# Reviewing a nanobody against a cold-shock domain

A lysine in one of the target's loops is the landmark of this site, met by all three CDR loops of the starting nanobody. The target, a CSD (cold-shock domain)-containing protein, also presents a row of phenylalanines on its strands, with a histidine and a tyrosine nearby.

Target sequence: MIKGTVDRYNEQNGFGFIKSETGENIFVHYTGIEMSGYKSLKPGQEVEFVIVEGQKGPQAARVRPVEQPVAGTTETSEETPNK

Starting binder: EVQLVESGGGVVQPGGSLRLSCAASGFTLSDYYMYWYRQAAGIERELIASILDDGSIDYVKSVKGRFTISRDNSENTMYLQMNSLRAEDTGLYYCAKMNTAGNFSDSGWDDLKLYWGQGTLVTVSS

All structures and binding changes here are computational predictions, not experimental observations. Numbering is sequential along each chain and follows no antibody scheme. Each candidate mutates the running best, initially the starting binder, and is compared with it.

## The Lys56 loop and the aromatic face

With glycine in place of Ala101 and tyrosine in place of Phe104, both in CDR3, the first candidate is predicted to bind far more weakly. Both original backbones hydrogen-bond to target Lys56, and Phe104 lies against target Phe27 and Lys56. An added hydroxyl may fit poorly there, but the candidate has no reliable modelled position to confirm this.

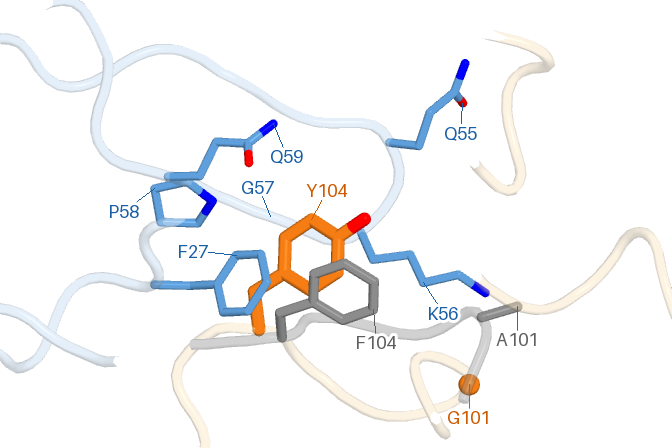
Tyrosine in place of Phe104 and glycine in place of Ala101 near target Phe27 and Lys56, with old side chains gray, new ones orange and target residues blue. Here and below, any dashes link polar atoms that lie close in one sampled model; the text goes by what most predictions agree on, which may be fewer bonds.

Phenylalanine in place of Tyr33, histidine in place of Tyr35 and arginine in place of Trp109 are predicted to be very harmful. The CDR1 tyrosines hydrogen-bond to target Gln59 and His29 respectively, while Trp109 in CDR3 covers target Arg8, Tyr9, Asn10, Gly16 and Phe17. The new contacts are uncertain, though a missing hydroxyl or a positive charge beside target Arg8 could be costly.

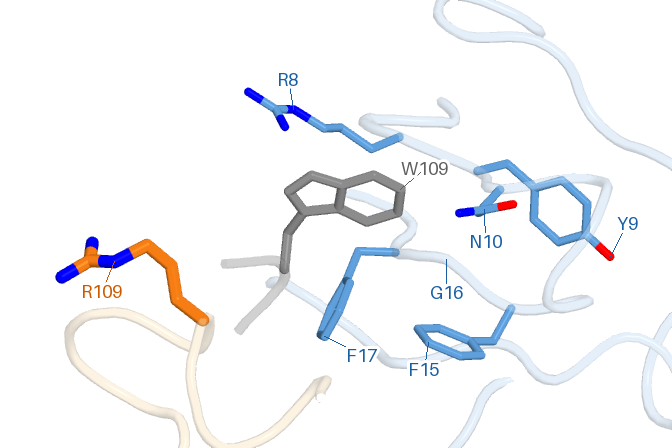
Arginine in place of Trp109, overlaid on the earlier pose beside target Arg8, Tyr9 and Phe17.

A candidate with glutamate in place of Tyr33 and tyrosine in place of Met98 is far inferior by the score. Tyr33 rests on target His29, and Met98 in CDR3 fits against target Phe15 and Phe27. No dependable complex emerges, perhaps because glutamate lacks a ring and tyrosine lacks methionine's flexibility.

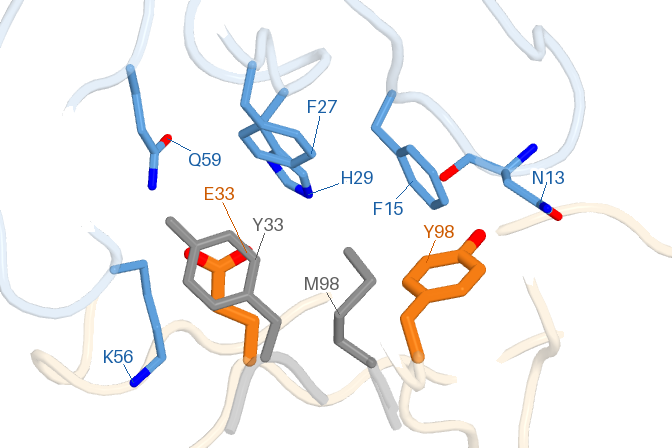
Tyrosine in place of Met98 and glutamate in place of Tyr33, overlaid on the earlier pose near target Phe15, Phe27 and His29.

Arginine in place of Ser50, isoleucine in place of Asp58 and tyrosine in place of Ser105 are predicted to diminish binding sharply. Ser50 and Asp58 in CDR2 hydrogen-bond to target Tyr30, and Ser105 in CDR3 to the backbone of target Phe27 and Pro58. Bulkier replacements may crowd these spots, although their placement is unresolved.

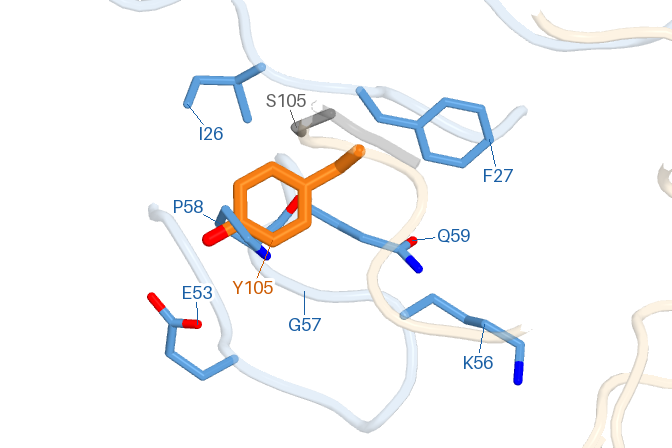
Tyrosine in place of Ser105, overlaid on the earlier pose by target Phe27 and Pro58.

Much weaker binding is also predicted for arginine in place of Met98 with tyrosine in place of Phe104. Both original side chains touch target Phe27, and the candidate cannot be placed with confidence. Adding charge and polarity against this nonpolar surface is a plausible cause.

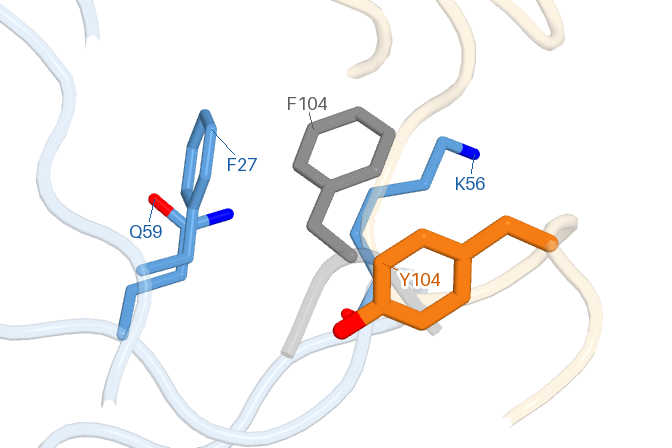
Tyrosine in place of Phe104, overlaid on the earlier pose with target Phe27, Lys56 and Gln59.

Serine in place of Ala101 and serine in place of Gly108 are predicted to be harmless, leaving binding about level. Residue 101 keeps its hydrogen bond to target Lys56, as suits a bond made by the backbone. Residue 108 stops grazing target Phe17, and binder Met98 loses target Phe27. The starting binder remains the running best.

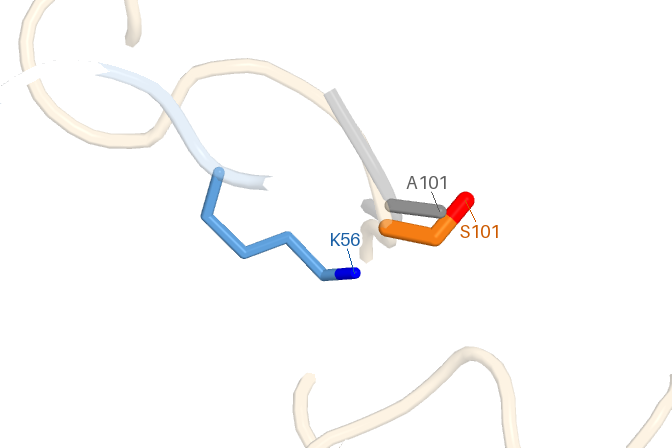
Serine in place of Ala101 beside target Lys56.

## CDR2 and the flanks of CDR3

Serine in place of Asp53, alanine in place of Ser105 and valine in place of Ser107 are predicted to boost binding. Residue 53 in CDR2 trades a salt bridge with target Lys56 for a hydrogen bond to target Gln55, which the backbone of binder Asp54 now also bonds. Binder Tyr33 gains target Lys56, while Met98 leaves target Phe27. Ala105 gives up serine's hydrogen bonds, and Val107 has no consistent partner. Better engagement of the target loop may outweigh the losses. All three mutations carry forward.

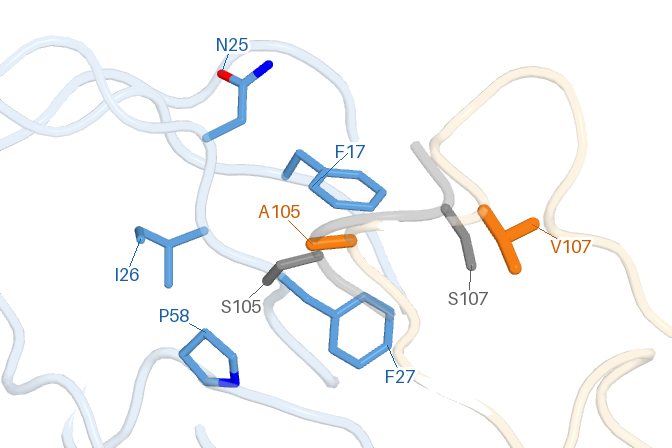
Alanine in place of Ser105 and valine in place of Ser107, near target Phe17, Phe27 and Pro58.

With histidine in place of Asp58 and lysine in place of Gly108, the binder is predicted to bind more weakly. Residue 58 keeps target Thr31 but loses Tyr30, and residue 108 no longer brushes target Phe17. Binder Trp109 gains target Phe15, apparently without making up the difference, and the candidate is dropped.

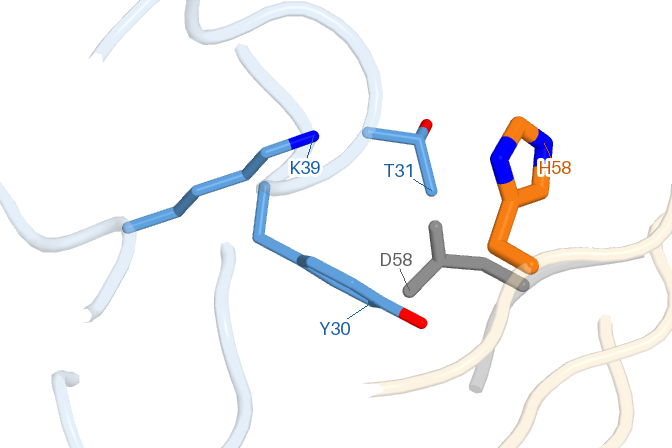
Histidine in place of Asp58 beside target Tyr30, Thr31 and Lys39.

Tyrosine in place of Thr100 and threonine in place of Lys113, both in CDR3, are superior by the score and join the running best. Their own contacts hardly explain this: Tyr100 has no lasting partner, and Thr113 only skims target Phe15. Elsewhere, binder Ser50, Asp54 and Ala105 settle against target Tyr30, Gln55 and Pro58 respectively, while binder Arg45, Asn103 and Trp109 loosen from target Gln12, Lys56 and Gly16.

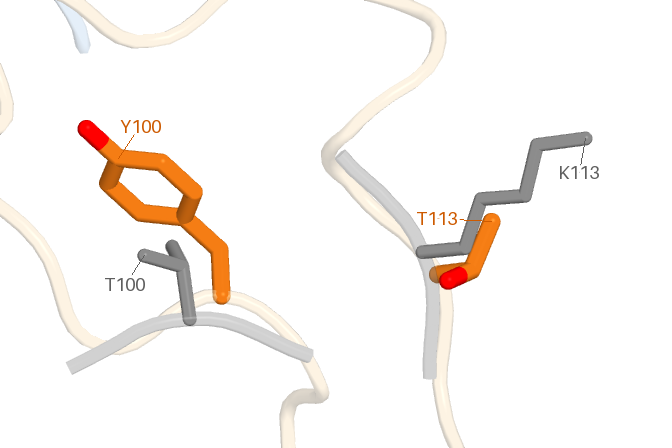
Threonine in place of Lys113 and tyrosine in place of Thr100, with no target residue close enough to draw.

Asparagine in place of Ser53 with tyrosine in place of Ala105 is predicted to be very harmful. Ser53 hydrogen-bonds to target Gln55 and Ala105 sits against target Pro58, whereas their replacements have no trustworthy placement. Both candidates with Tyr105 fare badly, hinting at limited room, though neither isolates that mutation.

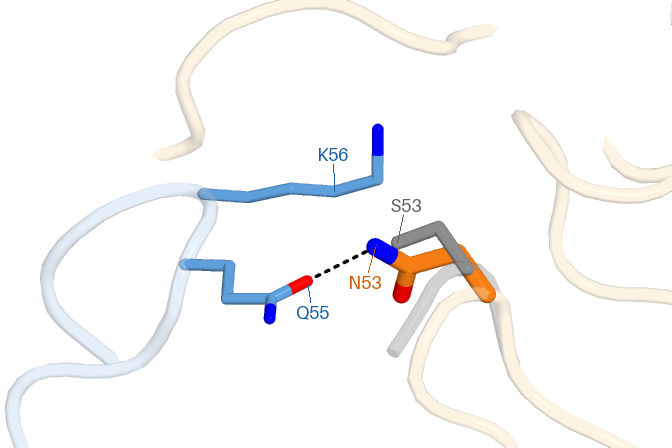
Asparagine in place of Ser53 near target Gln55 and Lys56.

## The His29 patch and the CDR3 surface

Glutamine in place of Tyr33, serine in place of Leu52 and methionine in place of Thr113 are predicted to diminish binding greatly. Tyr33 and CDR2's Leu52 both lean on target His29, Tyr33 also meets target Lys56 and Gln59, and Thr113 is peripheral. The new arrangement is uncertain, but uncovering the histidine could explain the loss.

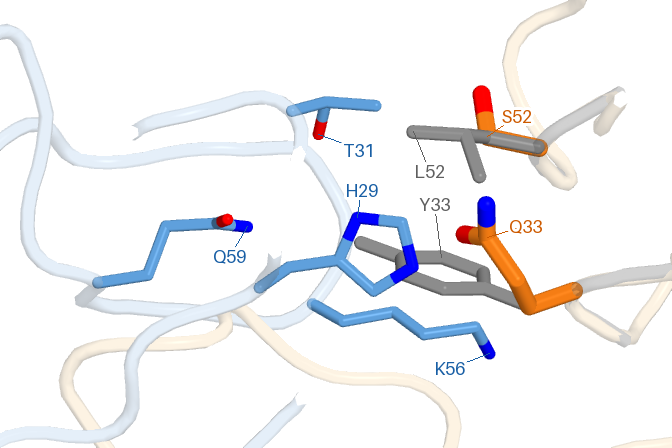
Glutamine in place of Tyr33 and serine in place of Leu52, overlaid on the earlier pose near target His29 and Gln59.

Given glycine in place of Ala101 and lysine in place of Gly108, the binder is predicted to bind more tightly and becomes the running best. The backbone bond to target Lys56 and the glancing contact with target Phe17 persist, offering little explanation. Binder Leu112 gains target Gly16, while Tyr33 and Ser50 lose packing against target Lys56 and Tyr30 respectively. Each mutation appears in an earlier inferior candidate, which casts suspicion on its partner there, Tyr104 or His58, although the backgrounds differ.

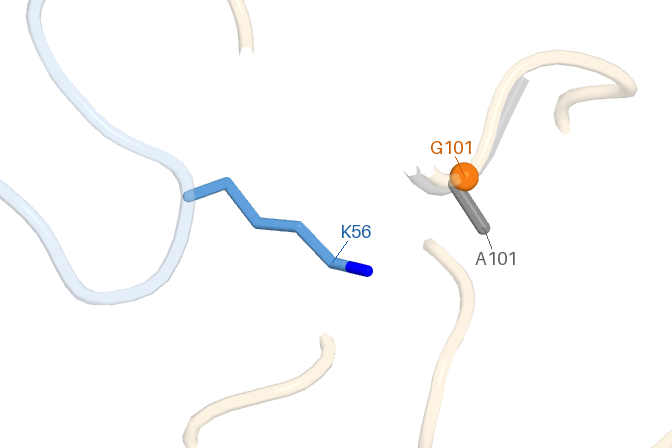
Glycine in place of Ala101 beside target Lys56.

Serine in place of Tyr33, glutamate in place of Gly101 and phenylalanine in place of Trp109 are far inferior by the score. No convincing pose results. The smaller residues at 33 and 109 probably cover less of target His29 and the patch around target Arg8, but glutamate near target Lys56 may share the blame.

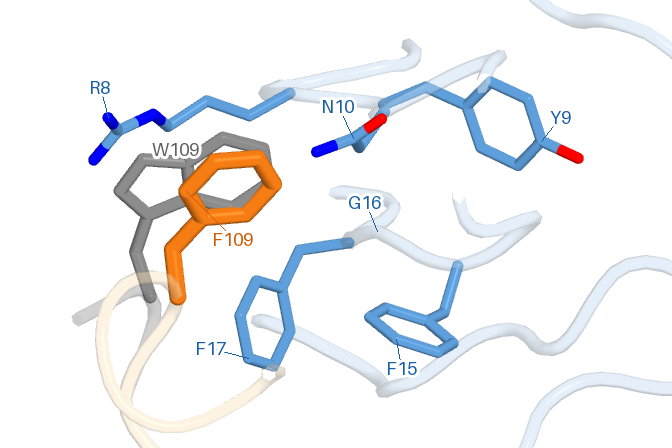
Phenylalanine in place of Trp109 near target Arg8, Tyr9, Asn10 and Phe17.

Restoring alanine in place of Gly101, serine in place of Val107 and glycine in place of Lys108 is predicted to weaken binding greatly. In the running best, Val107 now nestles against target Phe17 and Phe27, whereas serine only grazes Phe17. Contacts at 101 and 108 are unchanged, and binder Asp58 and Met98 regain target Tyr30 and Phe27. The loss exceeds the earlier gain from Gly101 and Lys108, suggesting that valine's nonpolar contact matters.

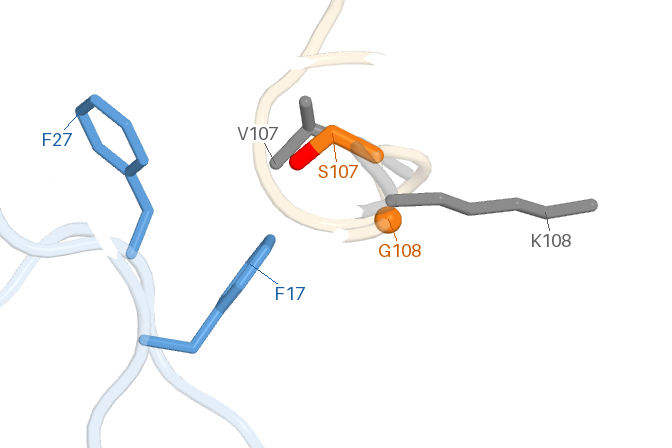
Serine in place of Val107 and glycine in place of Lys108, beside target Phe17 and Phe27.

## Around the target's Gln55 to Pro58 stretch

Aspartate in place of Asn103, tryptophan in place of Phe104 and alanine in place of Leu114, all in CDR3, are predicted to be severely harmful. Asn103 only brushes this stretch, but Phe104 meets target Phe27 and Lys56, and Leu114 covers target Asn13 and Phe15. Without a credible complex, an oversized ring and lost leucine packing remain conjectures.

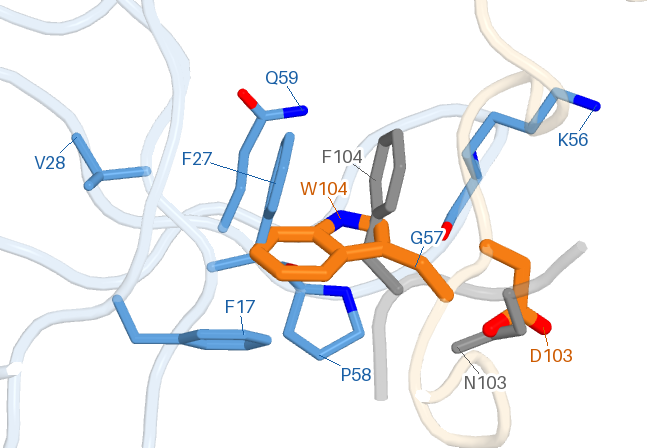
Tryptophan in place of Phe104 and aspartate in place of Asn103, overlaid on the earlier pose near target Phe27, Lys56 and Pro58.

Weaker binding is predicted with tyrosine in place of Ser53 and threonine in place of Ala105, so the running best stands. Tyr53 lies along target Lys56 and bonds to its backbone, but target Gln55 loses both serine's hydrogen bond and the packing of binder Asp54. Thr105 scarcely reaches target Lys56 and Pro58, giving up alanine's close fit to the proline. Either mutation could be responsible.

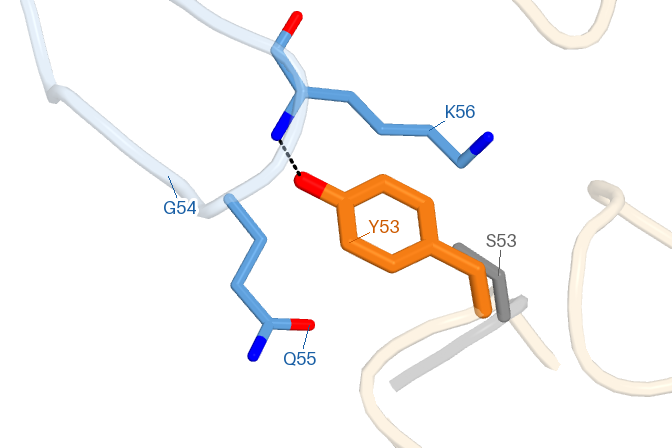
Tyrosine in place of Ser53 beside target Gly54, Gln55 and Lys56.

## The whole interface

The overall best carries Ser53, Tyr100, Gly101, Ala105, Val107, Lys108 and Thr113. It has a confidently modelled interface and is predicted to bind far more tightly than the starting binder.

Final binder: EVQLVESGGGVVQPGGSLRLSCAASGFTLSDYYMYWYRQAAGIERELIASILSDGSIDYVKSVKGRFTISRDNSENTMYLQMNSLRAEDTGLYYCAKMNYGGNFADVKWDDLTLYWGQGTLVTVSS

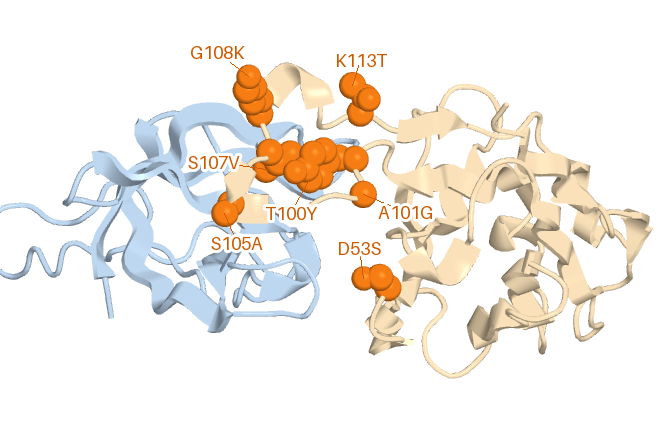
The final complex, with the target pale blue, the binder pale orange and side chains that differ from the start as orange spheres.

The predictions favor nonpolar cover for target Phe15, Phe17 and Phe27, supplied by binder Met98, Phe104, Val107, Trp109, Leu112 and Leu114. They favor keeping binder Tyr33, Tyr35 and Leu52 around target His29, and the compact, polar Ser50 and Asp58 by target Tyr30 and Thr31. Along the target's Gln55 to Pro58 stretch, they favor small binder residues at 53, 101 and 105, with backbone hydrogen bonds holding target Lys56. The salt bridge to that lysine appears dispensable.

Because the mutations come in groups, warnings about single positions are inferences. The predictions disfavor candidates that replace binder Tyr33, Phe104 or Trp109, put a charge or a ring at 98, or add bulk at 53 and 105.